Designing a nanobody against a Rhodanobacter tail assembly chaperone

The target is a tail assembly chaperone from an unclassified Rhodanobacter, or possibly one domain of it.

Target sequence: MAGAGFHHHADIEARMLTTDTTSDTFTRTVKVRFATESGGFREGDFKASFRRITKERLDEFLDDEAGYTQSEVLDEVLTGVSGIGQKGEDGKIEELPPADQLKWVRNSIECCNAAFRDFFEAMRQDNGAEKTSKKRR

Starting nanobody, numbered sequentially along the chain: QVQLVESGGGLVQVGGSLRLSCVVSGSISHYIFMGWYRQAPGKRREMVADIVGRFNIEYAGSVKGRFTISRDNAKKTSYLQMNNVKPEDTGVYYCRLDSSGSYWGQGTQVTVSS

A model of the two together, with the target as the first chain:
């Protein structure tokens, strides 16, 4: 078995984590629902860019005595948004400038709640596969 | 190290009520998620309700308005109040805690009978 030792070493090194394994930010597709006048919901999504935080910082956010609000957490971790547009006069949808997209999301209770939850969802080791989703199946 | 123990499961009639409890033991400083899941025979385990940190509560659509999750931090206990139960609520109910890792209880059986 030529190369058995080499394959063992390469397999170990391929699975070794390095300090640059993770980026400073990560992206999530955030699903959101808006209540309608008729009593139903309208669904959509957007992409959120989140800052990766340390375990120490996470513990501070979750500390009851520190008293951080959802808004203060999002101020620190939600660094960008894409996938928000508006209709122009020709009826075509044009994506807003990035700062306007972030502003629109931050002024939406539904979007803030969804982004906040999805930030923490990204930290689970066992993802939301066991959760009931809107796309059952 | 960290253990979750469910109680309060059993037989309940359709339209009835049942309260599940989950006691957390061991050293936990903070919770990322605290919630309840269930698994019916032949089905995948699904989220029923959970709490994100000390902030938002989410329910599965099938239980919204009938079930209520709550937490007593002093007792390190989570509750699931099940009202107006239906046959489809039958299954094994698990509590789950996410902190530095994910922890599950052993499960408690809920059987809804007519």
């Amino acid at each position: 078995m030529a190369g058995a030792g080499f394959h063992h070493h390469a397999d170990i090194e391929a699975r070794m984590l390095t300090t640059d394994t993770t980026s400073d930010t990560f992206t999530r597709t955030v699903k959101v629902r808006f209540a309608t006048e008729s009593g139903g919901f309208r669904e959509g999504d957007f992409k959120a860019s989140f800052r990766r935080i340390t375990k120490e910082r996470l513990d501070e956010f979750l500390d009851d005595e520190a008293g951080y609000t959802q808004s203060e957490v999002l101020d620190e971790v939600l660094t960008g948004v894409s996938g928000i547009g508006q209709k122009g006069e020709d009826g075509k949808i044009e994506e807003l400038p990035p700062a306007d997209q972030l502003k629109w999301v931050r002024n939406s209770i539904e979007c803030c709640n969804a982004a906040f939850r999805d930030f923490f969802e990204a930290m689970r080791q066992d993802n939301g596969a066991e959760k009931t989703s809107k796309k059952r199946r | 190290q960290v253990q979750l123990v469910e109680s309060g499961g059993g037989l309940v009639q359709v339209g009835g009520s049942l309260r599940l409890s989950c006691v957390v033991s061991g050293s936990i400083s903070h919770y990322i998620f605290m919630g309840w899941y269930r698994q019916a025979p032949g089905k995948r385990r699904e989220m029923v309700a959970d709490i994100v940190g000390r902030f938002n509560i989410e329910y599965a659509g099938s239980v919204k308005g009938r079930f209520t999750i709550s937490r007593d931090n002093a007792k390190k206990t989570s509750y699931l109040q099940m009202n107006n139960v239906k046959p489809e609520d039958t299954g094994v109910y698990y509590c789950r805690l996410d902190s530095s890792g994910s922890y599950w209880g052993q499960g408690t059986q809920v059987t809804v009978s007519s």

All structures and binding changes here are computed predictions, not laboratory measurements.

Q: What does R54V, in the binder's CDR2, do to the starting design?

A: The predicted effect is strongly negative. Arg54 forms a salt bridge with the target's Asp64 and hydrogen bonds to the backbone of Phe61 and Tyr68, while the valine variant has no reliable pose. Valine cannot make those bonds, and its branched shape may also suit this loop poorly. The starting design stays.

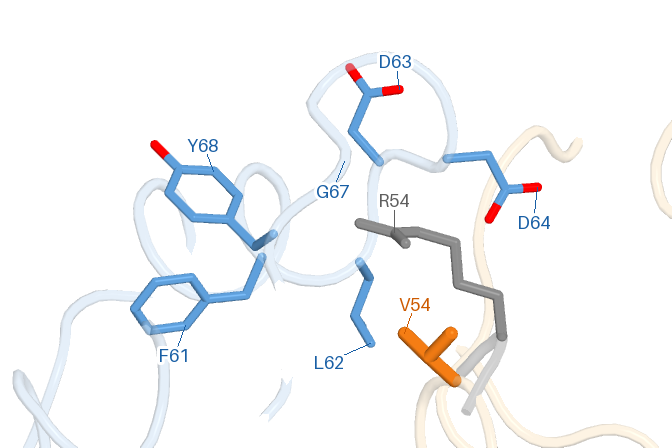
R54V beside target Phe61, Asp64 and Tyr68, with the old side chain gray, the new one orange and target residues blue. In every panel, a dashed line is a polar contact in that particular model; the text goes by what most predictions agree on, which may be fewer bonds.

Q: How does S100E in CDR3 fare?

A: It scores above the starting design and is carried forward. Ser100 has no stable partner, whereas glutamate reaches the target's Lys55 and forms a salt bridge, a plausible source of the gain. The binder's Trp104 also picks up a hydrogen bond to target Asp126.

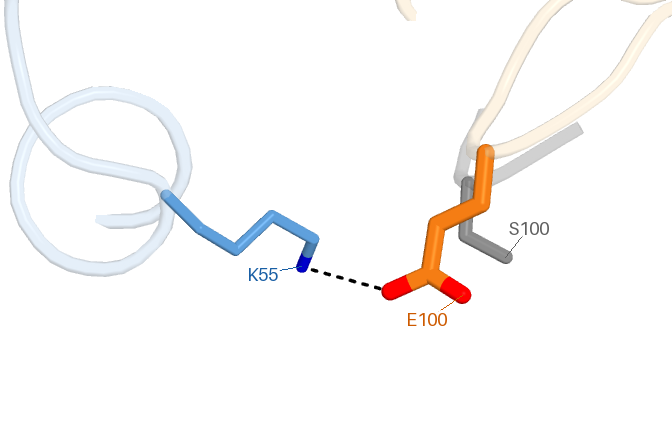
S100E with target Lys55.

Q: What happens when CDR2 takes R54G, F55I and E58R together?

A: The variant comes out far ahead in the prediction and becomes the best design so far. Gly54 gives up arginine's bonds and only grazes target Leu62. Ile55 lies against Thr69, Gln70 and Phe116, as phenylalanine did. Arg58 trades a salt bridge with target Arg117 for packing beside a like charge, which normally costs something.

The pose shifts: binder Ile32 gains target Met123 and Arg124, and Asn56 gains Phe116, while Phe33 and Asp50 lose some contacts. Better overall seating may outweigh the lost bonds, but no single change can take the credit here.

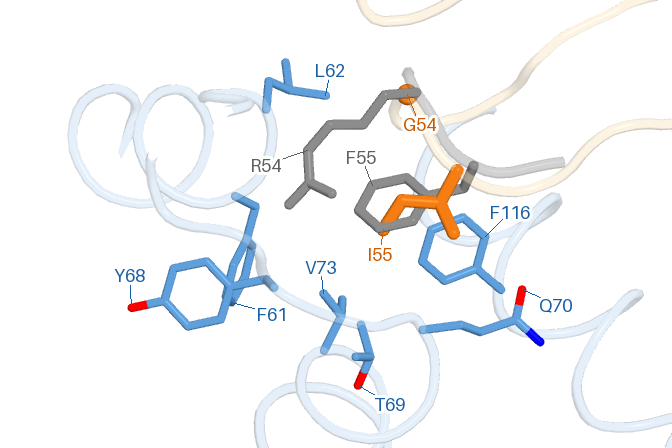
F55I and R54G near target Leu62, Thr69, Gln70 and Phe116.

Q: Where does S29T in CDR1, with G53V and G54R in CDR2, land?

A: Far below the best design so far, in the prediction. Thr29 loses serine's faint contact with target Asp59, Val53 presses on Leu62, Phe116 and Phe120 where glycine only brushed them, and Arg54 restores its earlier bonds. The added contacts do not explain the drop, though the larger side chains may strain the loop.

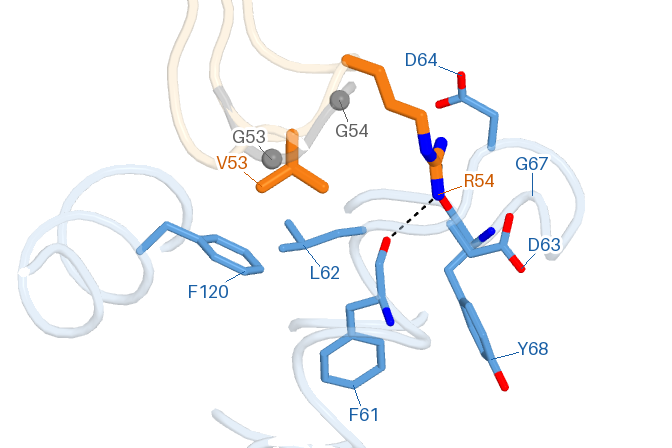
G54R and G53V among target Phe61, Leu62, Asp64, Tyr68 and Phe120.

Q: What follows from N56V and I57L in CDR2 plus R96L in CDR3?

A: The variant scores far below the best design so far, with no dependable pose. Binder Asn56 hydrogen bonds to the target's Gln70, Asn113 and Arg117, which a valine side chain cannot do. That is the likeliest cause, since Ile57 only skims target Arg117 and Arg96 merely sits near the like-charged Arg124, but the changes are not separated.

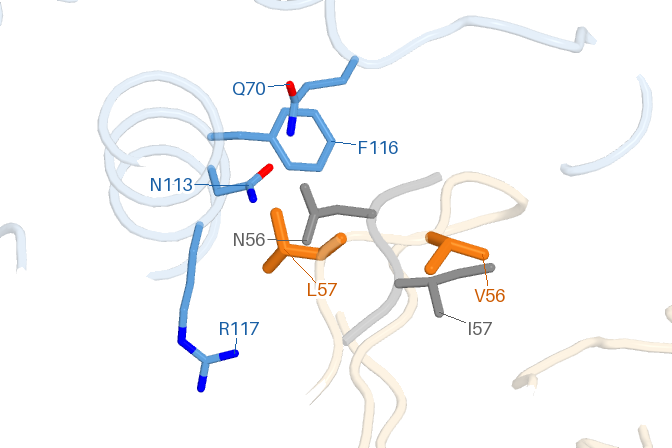
N56V and I57L near target Gln70, Asn113, Phe116 and Arg117.

Q: How do H30R in CDR1 and S102T in CDR3 compare with the best design so far?

A: They come out about level and are not kept. His30 rests on the target's Asp59 and Leu62; arginine forms a salt bridge with Asp59 and packs against Leu58 and Leu62, but approaches the positive Lys55. In a shifted pose, Thr102 hydrogen bonds to target Arg124, where serine had no lasting contact.

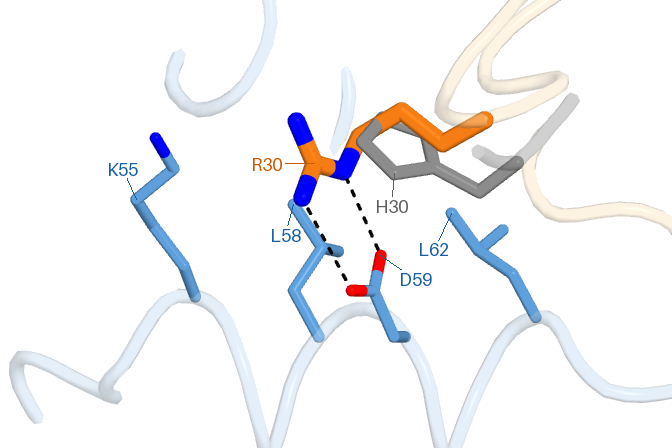
H30R with target Lys55, Leu58, Asp59 and Leu62.

Q: And H30R alone?

A: The predicted effect is neutral. Arginine again pairs with target Asp59 while lying near Lys55, so attraction and repulsion may cancel. His30 stays.

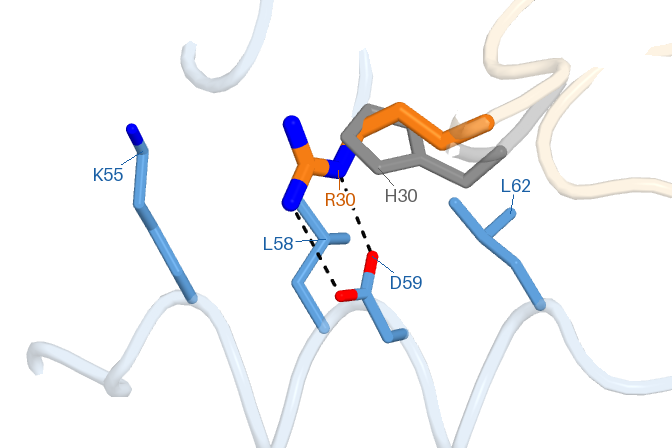
H30R between target Lys55 and Asp59, with Leu58 and Leu62 nearby.

Q: What is the effect of I55M in CDR2 with D98L in CDR3?

A: It is sharply negative in the prediction, and no convincing pose emerges. Methionine replaces the compact Ile55 against target Thr69, Gln70 and Phe116 with a longer, more flexible chain. Leucine removes the charge that lets Asp98 form a salt bridge with target Arg124. Either could be responsible.

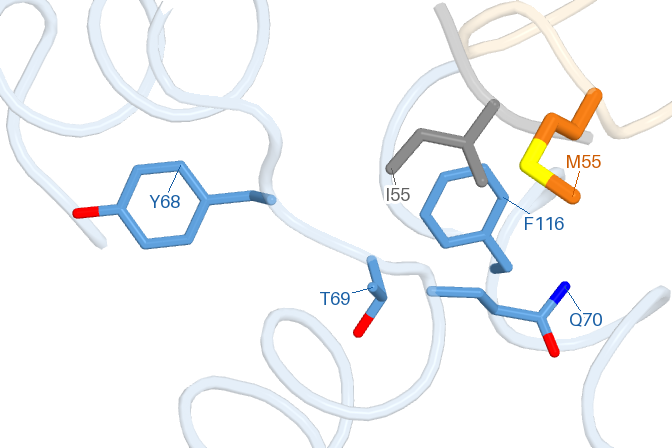
I55M beside target Tyr68, Thr69, Gln70 and Phe116.

Q: How does the design respond to I32Y in CDR1 and N56Q in CDR2?

A: It comes out behind in the prediction. Ile32 packs against the target's Phe120, Met123 and Arg124, but tyrosine instead meets Leu62 and hydrogen bonds to Asp59. Gln56 still bonds to target Gln70 and Arg117, yet reaches Asn113 through its backbone and stops packing on Arg117. The pose moves, suggesting that the larger pair fits these helices less well.

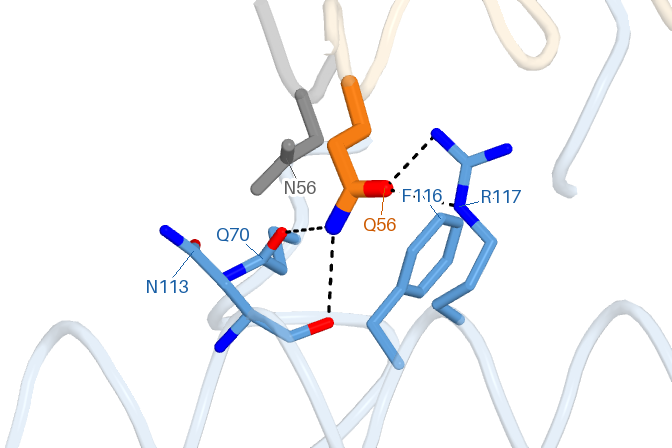
N56Q with target Gln70, Asn113, Phe116 and Arg117.

Q: What does S29Y do in CDR1?

A: The predicted effect is negligible. Serine hardly reaches target Asp59 and tyrosine finds no consistent partner, so this position seems peripheral. Ser29 stays.

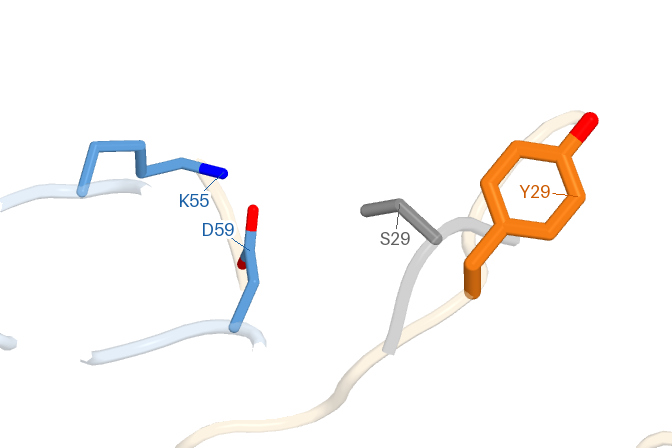
S29Y near target Lys55 and Asp59.

Q: What about I55F, which restores the original CDR2 residue?

A: It scores far below the best design so far. Phenylalanine touches the same target residues, Thr69, Gln70 and Phe116, but neighboring Asn56 loses its hydrogen bond to target Asn113 and its packing on Arg117. A new salt bridge from binder Arg96 to Asp126 does not compensate. The ring probably displaces its neighbor, which suggests F55I contributed to the earlier three-change gain.

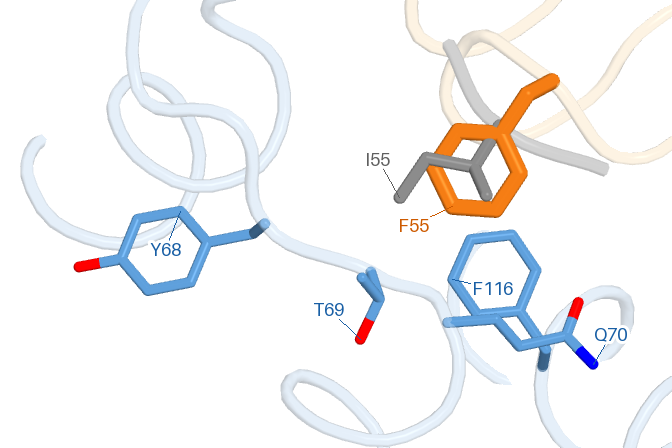
I55F against target Tyr68, Thr69, Gln70 and Phe116.

Q: How does G53A in CDR2 fare alongside S102T?

A: The variant scores about even with the best design so far and is set aside. Alanine turns glycine's light touch on target Phe116 and Phe120 into packing, and Thr102 engages Arg124, Glu130 and Lys131. As the pose shifts, binder Val52 gains Phe116 and Ile55 loses Thr69. The extra contacts bring no net predicted benefit.

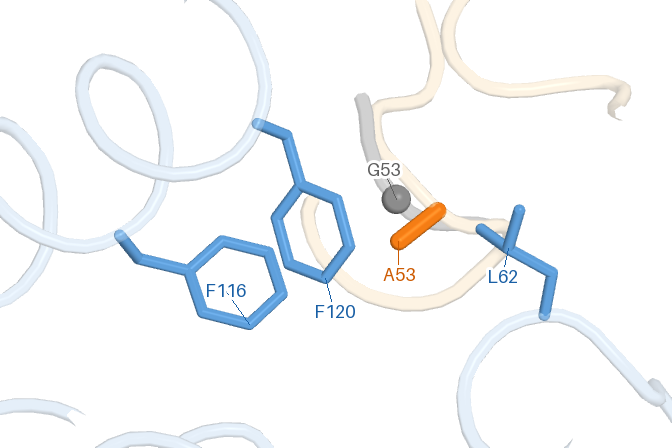
G53A with target Leu62, Phe116 and Phe120.

Q: What comes of Y31F in CDR1?

A: The prediction is essentially unchanged, and Tyr31 stays. Both rings only brush target Leu62, so the hydroxyl appears dispensable. Binder His30 loses contact with Asp59 at no evident cost.

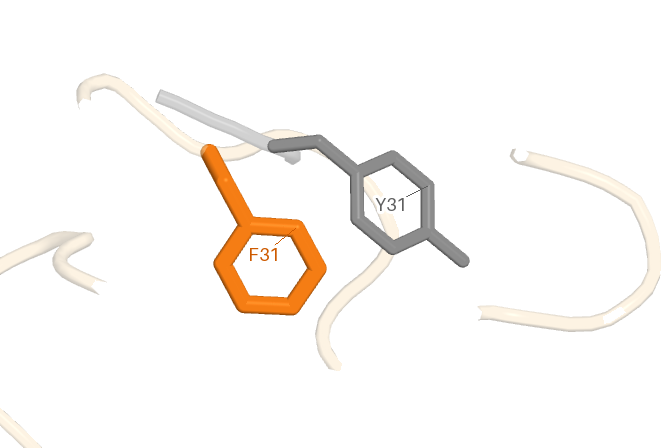
Y31F, with no target residue close enough to be drawn.

Q: What if CDR1 takes both H30R and Y31I?

A: The variant ties in the prediction and is not adopted. Arg30 again forms a salt bridge with target Asp59 while close to Lys55. Ile31 grazes Leu62 just as tyrosine does, so an aromatic ring seems unnecessary there.

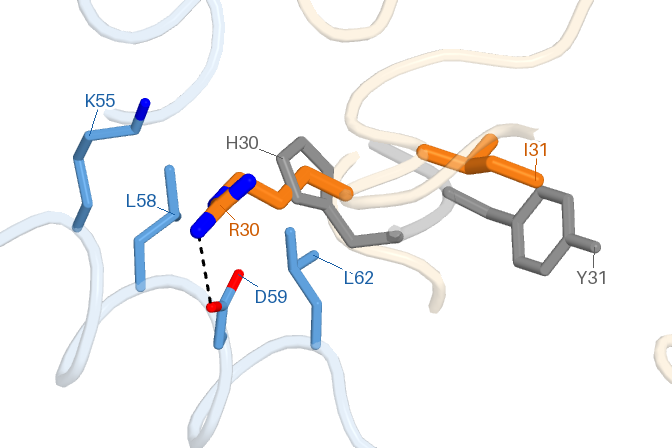
H30R and Y31I near target Lys55, Leu58, Asp59 and Leu62.

Q: Where do G53V and I55F together leave the design?

A: Far behind in the prediction, without a credible pose. Both add bulk facing target Phe116, where Gly53 touches lightly and Ile55 packs. I55F is already damaging alone, so valine's share is uncertain, although both variants containing Val53 fare badly.

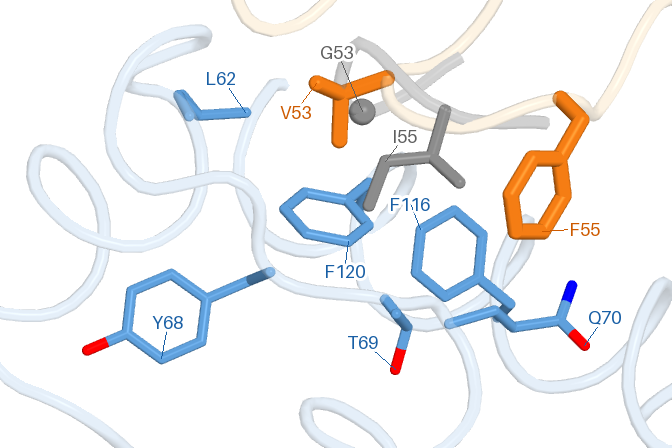
I55F and G53V near target Leu62, Thr69, Gln70, Phe116 and Phe120.

Q: What results from pairing Y31I with G53A?

A: The predicted effect is positive, and this becomes the best design so far. Ile31 still only skims target Leu62, while Ala53 packs against Phe116 and Phe120. Binder Val52 gains Phe116, though His30 loses Asp59 and Ile55 loses Thr69. A methyl group plausibly fills a small hydrophobic gap, but each change gave a tie with a different partner, so the credit belongs to the pair.

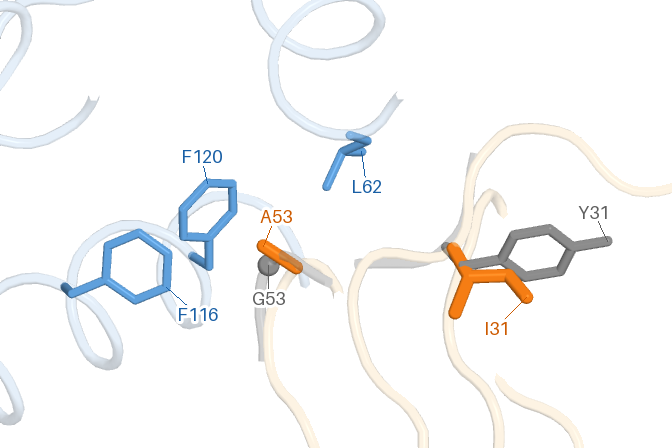
G53A and Y31I with target Leu62, Phe116 and Phe120.

Q: How do I32R and F33L in CDR1 perform?

A: They score below the best design so far. Arg32 keeps isoleucine's contacts with target Phe120, Met123 and Arg124 and bonds to the Met123 backbone, but loses Leu62. Leu33 gives up phenylalanine's packing on Arg124, and the pose shifts. A charge on this largely hydrophobic patch, the missing ring, or both may be the cost.

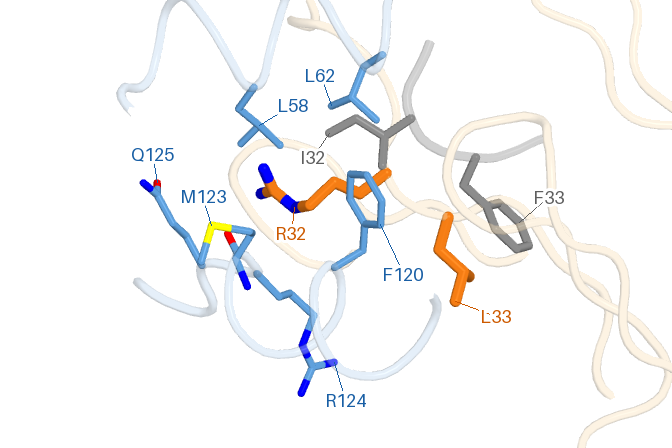
I32R and F33L near target Leu62, Phe120, Met123 and Arg124.

Q: What happens with F33L in CDR1 plus D50N and N56D in CDR2?

A: The predicted effect is heavily negative. Leu33 again loses target Arg124, and Asn50 reduces a salt bridge with Arg117 to a hydrogen bond. Asp56 forms its own salt bridge with Arg117 but loses the bonds to Gln70 and Asn113. Unlike asparagine, aspartate has no side-chain hydrogen bond donor, so moving the charge there may break a useful network.

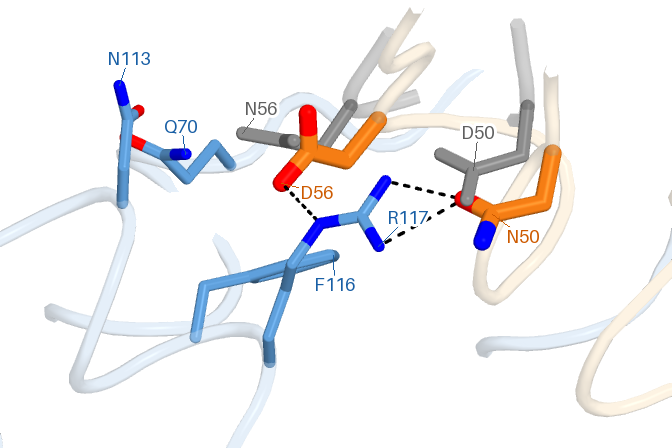
N56D and D50N with target Gln70, Asn113, Phe116 and Arg117.

The best design overall carries Y31I, G53A, R54G, F55I, E58R and S100E. It scores far above the start, with a confidently predicted interface.

Final sequence: QVQLVESGGGLVQVGGSLRLSCVVSGSISHIIFMGWYRQAPGKRREMVADIVAGINIRYAGSVKGRFTISRDNAKKTSYLQMNNVKPEDTGVYYCRLDSEGSYWGQGTQVTVSS

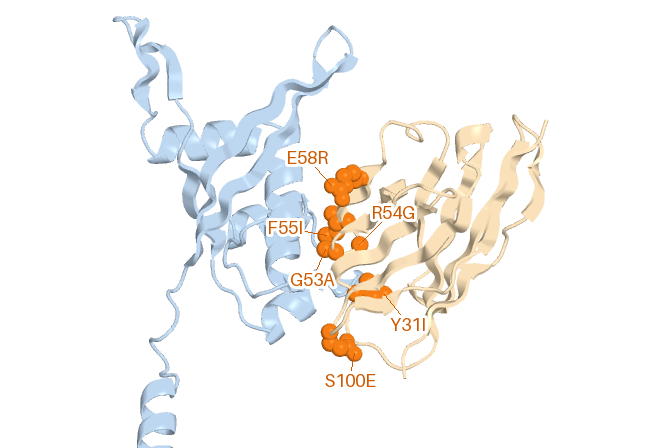
The final complex, with the target pale blue, the binder pale orange and side chains that differ from the start as orange spheres.

The predictions favor modest hydrophobic side chains against the target's helical patch of Leu62, Phe116, Phe120 and Met123: Ile32, Val52, Ala53 and Ile55, with glycine at 54. Beside them, they favor Asn56 bonding to target Gln70, Asn113 and Arg117. The target's arginines are met by acids, Asp50 for Arg117 and Asp98 for Arg124, with Phe33 also resting on Arg124. Glu100 helps when introduced, although its Lys55 salt bridge is not among the final contacts. Binder positions 29 to 31 are fairly tolerant.

The clearest thing to avoid is phenylalanine at 55. Variants with valine at 53 or 54, or replacements at 32, 33, 50, 56 or 98, also fall behind in the predictions, though mostly in combinations that leave the cause uncertain. Extra contacts or salt bridges alone are no dependable guide to predicted binding here.